Minibinder variants against a Paenibacillus ACT domain-containing protein

The target is an ACT domain-containing protein from Paenibacillus.

Target sequence: MRTHVLSILLERRPQALQRVTGLLSRGNVDVERWVLGMGDEKDEWQVVLAIRADNTGLNWLIQRLDRQLEVTTVTCCDWKDPEIREWVSRVTGLPCERED

Starting binder sequence: NSYFPHGLLAVFMVKPGGELRRILQSKKGLDEDKERKLKLLINFILKDGEVIDITVTAEISPKQIPDLIKDLMKKYGIKPEDVAMVMVNEIPQ

Predicted structure:
Amino acid sequence: MRTHVLSILLERRPQALQRVTGLLSRGNVDVERWVLGMGDEKDEWQVVLAIRADNTGLNWLIQRLDRQLEVTTVTCCDWKDPEIREWVSRVTGLPCERED
Amino acid sequence: NSYFPHGLLAVFMVKPGGELRRILQSKKGLDEDKERKLKLLINFILKDGEVIDITVTAEISPKQIPDLIKDLMKKYGIKPEDVAMVMVNEIPQ
């Protein structure tokens, strides 16, 4: 089990958010942080998730999210990039130092 | 040097009549009966796609969060029929 950070861009519709929530509820993941914001477009939301999961749970979730018509992009954040670490810490409030 | 600060507590759907149905909750073993100081970020996601964000600090138990949500909807004039989802995060004091 490790902490992963996902960035999800999805259509700005409550149904899209409900589908993401349903997948999280069905998955073998523990959601530590969920931050909702505006996406790159006015008609998009961005969800930043901090989850704990093993590789099987993470891969299952990413595959299911990618299949949703309302989901534009799913990105697993790269903790090796210091700019990504700083952004994740700012958005989620999680400590940056998980890569020891 | 790793720790897990408090974060997502629950996500609710709002049923007709204002009843809250919990559809996601923290998998950490929360003591639902124990009152403590909670600083909460509550997002009311409306059916039209608008989001109302309310931050509140209260000395309550986690089981009281649904009643707090109902009180906030009344206080801010948020009609339950307009709400699709409610997200509750605990944020640092």
């Amino acid at each position: 089990m490790r902490t992963h950070v996902l960035s999800i861009l999805l259509e700005r519709r409550p149904q899209a958010l409900q589908r993401v929530t349903g997948l999280l509820s069905r998955g073998n993941v523990d959601v530590e942080r969920w931050v909702l914001g505006m996406g790159d477009e006015k008609d998009e939301w961005q969800v930043v998730l901090a989850i704990r999961a093993d590789n099987t749970g993470l891969n299952w979730l990413i595959q299911r999210l990618d299949r949703q018509l309302e989901v534009t992009t799913v990105t697993c954040c790269d903790w090796k990039d210091p700019e990504i670490r700083e952004w994740v810490s700012r958005v989620t409030g999680l400590p940056c130092e998980r890569e020891d | 040097n790793s720790y897990f600060p408090h974060g997502l507590l629950a996500v609710f759907m709002v049923k007709p009549g204002g009843e809250l149905r919990r559809i996601l909750q923290s998998k950490k073993g929360l003591d639902e009966d124990k009152e403590r100081k909670l600083k909460l970020l509550i997002n009311f996601i409306l059916k039209d796609g608008e989001v109302i964000d309310i931050t509140v600090t209260a000395e309550i138990s986690p089981k009281q969060i649904p009643d707090l949500i109902k009180d906030l909807m009344k206080k801010y004039g948020i009609k339950p029929e307009d709400v699709a989802m409610v997200m509750v995060n605990e944020i640092p004091q």

All structures and binding outcomes here are computed predictions, and none comes from an experiment.

1. G49A adds a methyl group in the fourth strand of the starting binder, which has no reliable placement on the target and so no contacts to assign to Gly49. The variant is predicted to bind far more tightly and becomes the template, the design on which further replacements are made. Ala49 lies against target Arg12, Pro14 and Trp45, and its backbone hydrogen-bonds to Arg12. Alanine probably both stiffens the strand and supplies a small nonpolar surface for this patch.

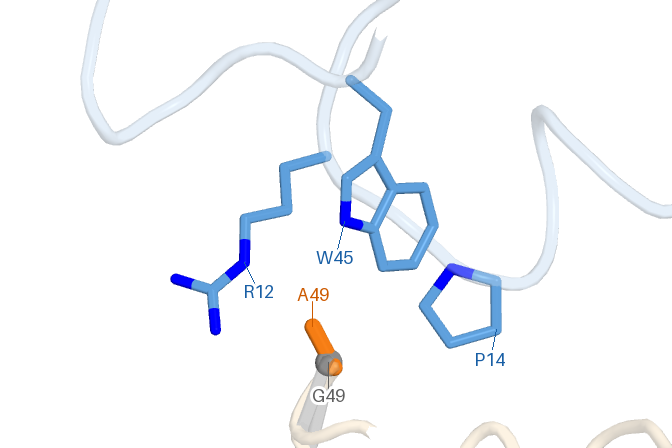
G49A beside target Arg12, Pro14 and Trp45, with the old side chain in gray, the new one in orange and target residues in blue. Each close-up shows one of several predicted models, with close polar atoms joined by dashes; the discussion ignores those that don't recur across predictions.

2. G7W+I23V changes the binder's first and second strands. Gly7 only grazes target Glu32 and Arg33, while Ile23 rests on target Thr21 and makes a backbone hydrogen bond to Ser25. The pair is computed to be favorable and is carried forward. In a shifted pose, Trp7 lies against Arg33, and Val23 keeps Thr21 without the hydrogen bond. Binder Tyr3 gains target Trp79 and binder Phe4 gains target Val48 and Val88, although binder Val11 leaves Thr21 and binder Lys27 loses a backbone hydrogen bond to target Asp30. An indole suits an arginine neighbor and may help seat the binder's N-terminal loop, but neither replacement is tested alone.

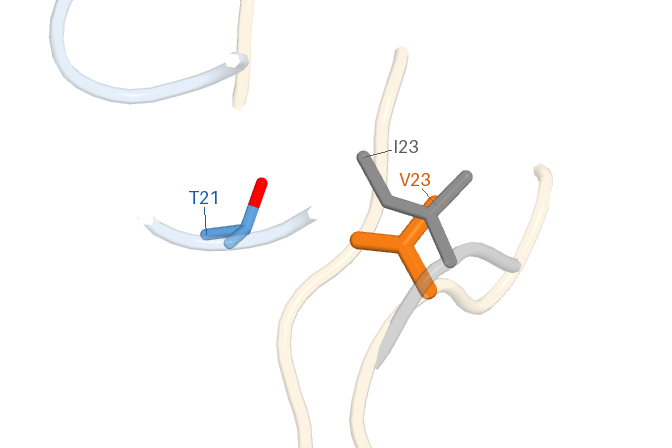
I23V next to target Thr21.

3. P5S replaces a proline in the binder's N-terminal loop that touches target Val88, Thr92 and Leu94. It is predicted to be tolerated, with essentially no change, and the template keeps Pro5. Ser5 hydrogen-bonds to the backbone of target Pro95, and binder Val23 gains a backbone bond to target Ser25. The new polar contacts may roughly repay the lost nonpolar packing.

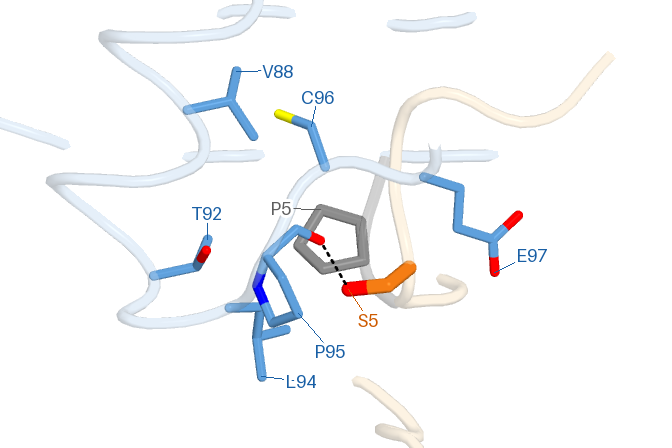
P5S among target Val88, Thr92, Leu94 and Pro95.

4. F4W enlarges a ring in the same loop, where Phe4 nestles among target Arg33, Val35, Val48, Ala50 and Val88. This variant underperforms by a wide margin in silico. The pose moves, Trp4 meets target Leu94 instead, and binder Tyr3 and Ile91 lose target Trp79 and Leu94, respectively. The indole seems too bulky for the largely aliphatic pocket that holds phenylalanine.

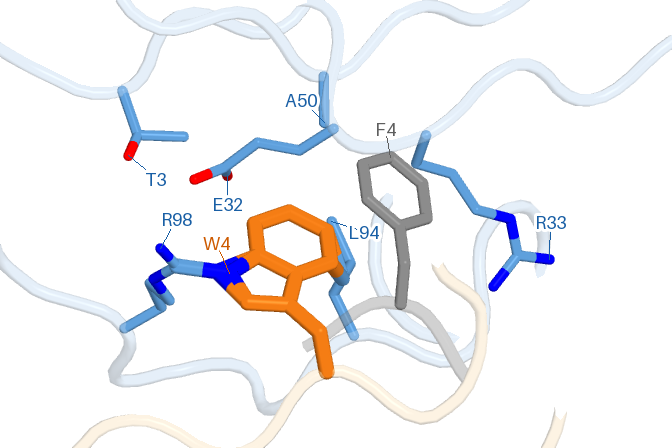
F4W near target Arg33, Ala50 and Leu94, with the template laid onto the variant's pose.

5. F4Y adds just a hydroxyl to the binder ring that sits between target Arg33 and the valine-rich pocket. The variant is expected to be a weaker binder and is set aside. Tyr4 finds no lasting contact in the altered pose, and binder Tyr3 and Pro5 part from target Trp79 and Leu94. Binder Lys27 trades its salt bridge with target Asp30 for a hydrogen bond to the Val29 backbone. Burying a hydroxyl without a partner is a likely obstacle.

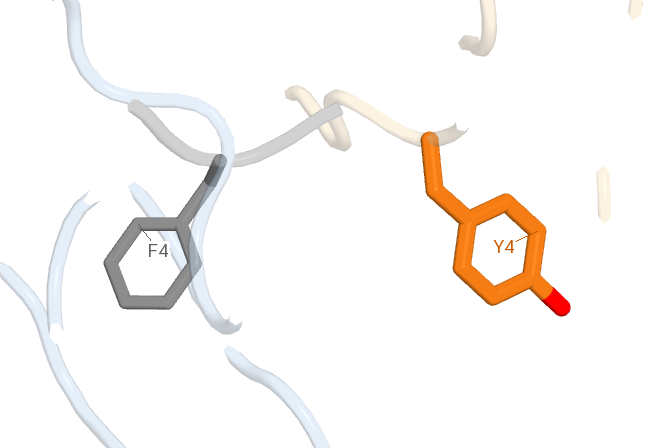
F4Y, with the template laid onto the variant's pose.

6. F4E puts a carboxylate in place of the binder ring that contacts target Arg33, Val35, Val48, Ala50 and Val88. The replacement is predicted to be severely damaging. No dependable pose emerges, so new contacts cannot be read. Glutamate could in principle pair with Arg33, but that apparently does not offset losing the ring and bringing a charge among valines.

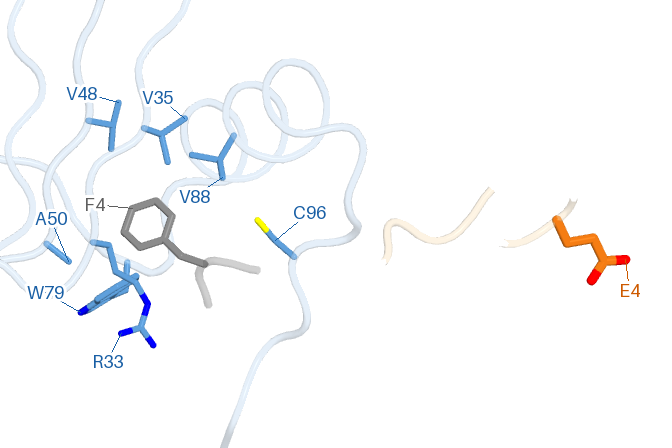
F4E laid onto the template's pose, near target Arg33, Val35, Val48 and Val88.

7. L8R+M13Q alters the binder's first strand. Leu8 lies against target Val31, Arg33 and Trp34 and shares a backbone hydrogen bond with Glu32, while Met13 touches target Gln18. The combination is computed to be highly unfavorable, and the binder has no settled position. Arginine may fit poorly on a partly nonpolar patch beside the positive Arg33, though this variant cannot separate the two replacements.

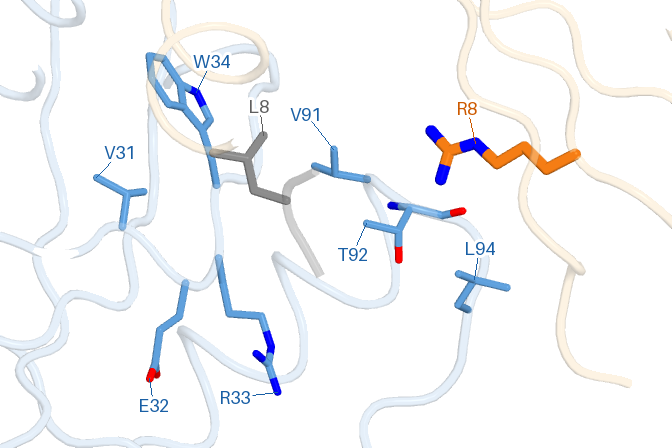
L8R laid onto the template's pose, beside target Val31, Glu32, Arg33 and Trp34.

8. F4D+W7E exchanges two binder aromatics for acids. Both touch target Arg33 in the template, and Phe4 also reaches the pocket around target Val48 and Val88. Much weaker binding is predicted, with no trustworthy arrangement of the complex. The result suggests that the area around Arg33 serves as a packing surface, where opposite charge is no substitute for rings. The share owed to each replacement is unknown.

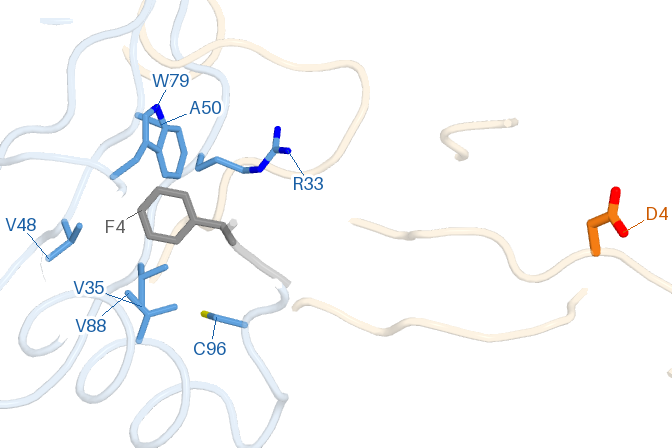
F4D laid onto the template's pose, among target Arg33, Val35, Val48 and Val88.

9. F4L keeps binder position 4 nonpolar while removing the ring that meets target Arg33, Ala50 and the surrounding valines. In silico, the variant greatly underperforms the template and cannot be placed with confidence. Hydrophobicity alone thus appears insufficient: leucine is shorter and branched, and probably lacks the reach and flat face that suit this pocket.

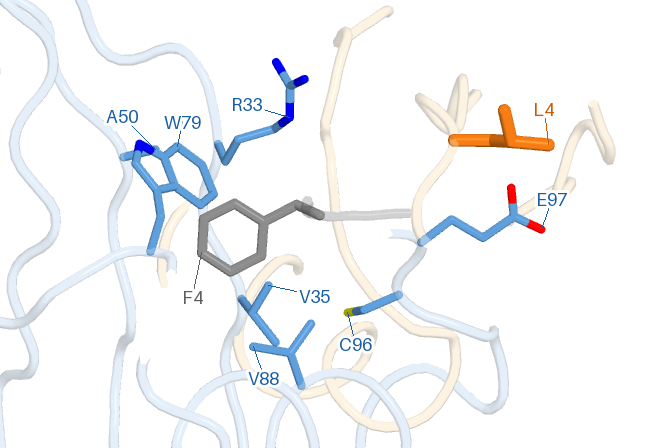
F4L laid onto the template's pose, near target Arg33, Val35, Ala50 and Val88.

10. F4K brings a flexible, positively charged side chain to the binder site that faces target Arg33, Val35, Val48, Ala50 and Val88. A far weaker binder is expected, and no clear binding mode is found. Lysine would presumably have to shed water from its amine next to Arg33, while offering no ring to fill the pocket.

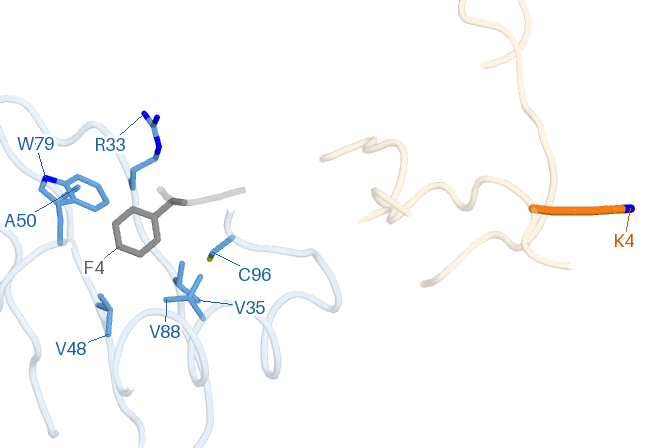
F4K laid onto the template's pose, with target Arg33, Val35, Val48 and Val88.

11. H6N+I45S changes two separate parts of the binder. His6, in the N-terminal loop, makes a backbone hydrogen bond to target Arg33 and touches Thr92. Ile45, in the third strand, sits against target Leu17, Leu36 and Trp45. Together they are predicted to be very damaging, leaving the pose uncertain. Serine is small and polar and would likely cover that hydrophobic patch poorly, but a cost from Asn6 cannot be excluded.

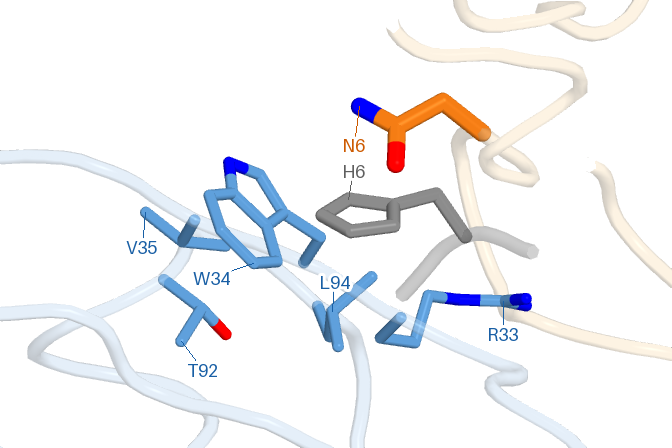
H6N near target Arg33, Trp34, Val35 and Thr92.

12. L8V+M13N shortens two side chains in the binder's first strand: Leu8, which lies along target Val31 to Trp34, and Met13, which meets target Gln18. The variant is predicted to bind much more weakly and has no well-defined position on the target. Valine preserves nonpolar character but may not reach the surface that leucine covers. Asn13 could also contribute.

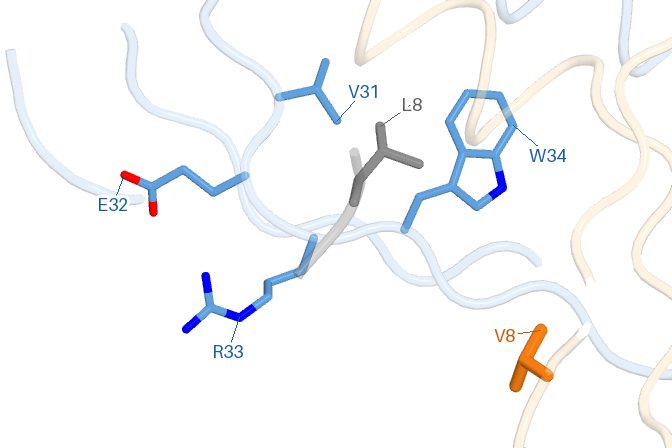
L8V laid onto the template's pose, beside target Val31, Glu32, Arg33 and Trp34.

13. Y3H+L24T replaces binder Tyr3, a loop residue resting on target Trp79, and binder Leu24, which extends from the second strand to target Thr21, Leu24, Ser25 and Trp34. This pair is computed to be strongly unfavorable. His3 holds no consistent contact, and Thr24 only brushes Ser25. Binder Phe4 also loses target Val48, and binder Ile91 loses target Leu94. The smaller, more polar residues seem to give up useful packing, in proportions that remain unresolved.

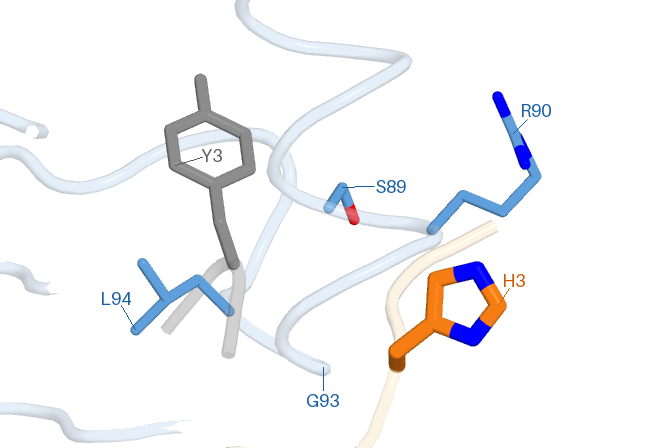
Y3H near target Ser89, Arg90, Gly93 and Leu94, with the template laid onto the variant's pose.

14. M13Q+I45V changes binder Met13, which touches target Gln18, and binder Ile45, which contacts target Leu17, Leu36 and Trp45. The variant outperforms the template in silico and takes its place. Gln13 only skims Gln18, and Val45 keeps Leu17 and Trp45 but not Leu36. Binder Val23 gains a backbone hydrogen bond to target Ser25, while binder Leu24 loses target Trp34. These contacts do not readily explain the gain, and neither replacement can be credited alone. Since Gln13 is accommodated here, L8R is the likelier cause of the loss in variant 7.

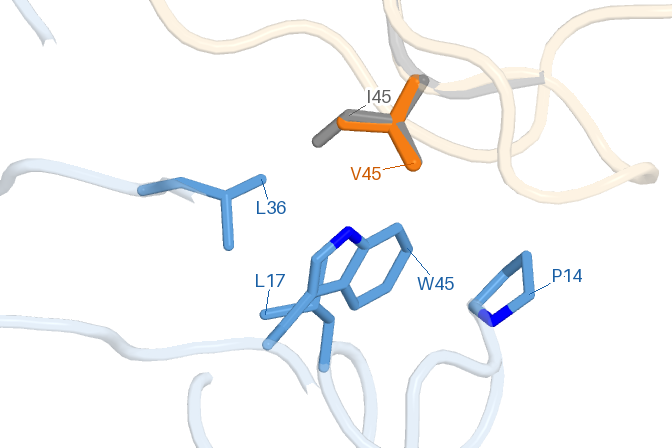
I45V beside target Pro14, Leu17, Leu36 and Trp45.

15. F4Y is applied to the updated template, in which binder Phe4 contacts target Val5, Arg33, Val48 and Val88. The result is expected to be a much weaker binder. The pose shifts, Tyr4 has no stable partner, and binder Tyr3 and Ile91 come away from target Trp79 and Leu94. A new salt bridge from binder Lys28 to target Glu32 evidently does not compensate. As in variant 5, the pocket seems to exclude the hydroxyl.

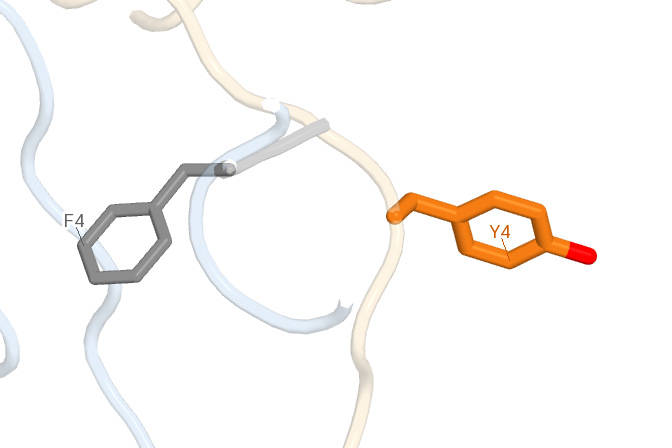
F4Y, with the updated template laid onto the variant's pose.

16. L24Y+A49G enlarges binder Leu24, which lies against target Thr21, Leu24 and Ser25, and removes the methyl of binder Ala49, which meets target Arg12 and Trp45. The pair is predicted to be highly damaging, yields no reliable pose and is not kept. Restoring glycine probably undoes the benefit seen in variant 1, and tyrosine may additionally crowd the target helix.

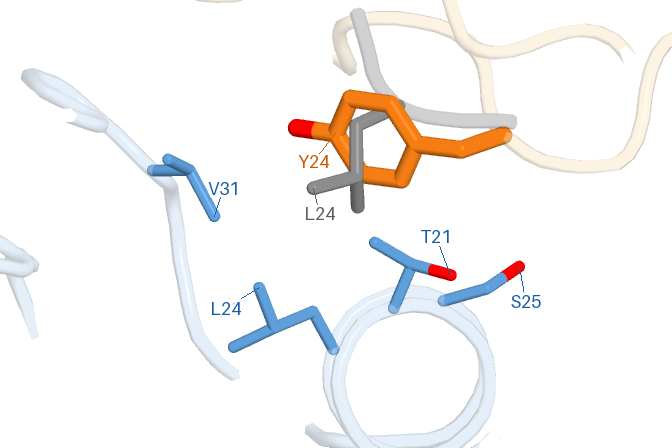
L24Y near target Thr21, Leu24, Ser25 and Val31.

The best design overall is variant 14, which carries G7W+M13Q+I23V+I45V+G49A. It has a confidently modelled interface and is predicted to bind far more tightly than the starting binder.

Final binder sequence: NSYFPHWLLAVFQVKPGGELRRVLQSKKGLDEDKERKLKLLINFVLKDAEVIDITVTAEISPKQIPDLIKDLMKKYGIKPEDVAMVMVNEIPQ

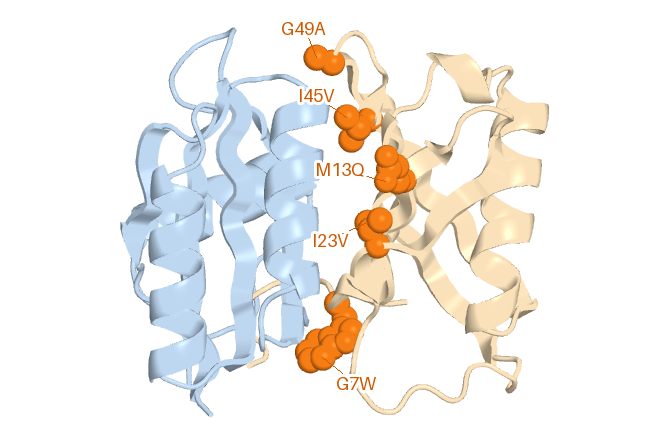
The final complex, with the target in pale blue, the binder in pale orange and side chains that differ from the start as orange spheres.

The predictions most clearly favor phenylalanine at binder position 4, against target Val5, Arg33, Val48 and Val88. Larger, hydroxylated, aliphatic and charged alternatives all fare worse. They also favor alanine over glycine at position 49, next to target Arg12 and Trp45.

Other preferences rest on paired replacements and are less certain. The favored binder covers target Val31 to Val35 with His6, Trp7 and Leu8, the last pairing its backbone with target Glu32. It sets Tyr3 on target Trp79, Leu24 on the target helix at Thr21 to Ser25, and a branched nonpolar residue at position 45 against target Leu17 and Trp45. Salt bridges from binder Lys27 to target Asp30 and from binder Glu50 to target Arg12 appear in the model, but neither binder residue is varied. Position 5 accepts serine, and position 13 accepts glutamine alongside Val45. The predictions argue against swapping rings for acids around target Arg33, introducing charge at binder position 8, or placing small polar side chains at positions 24 and 45.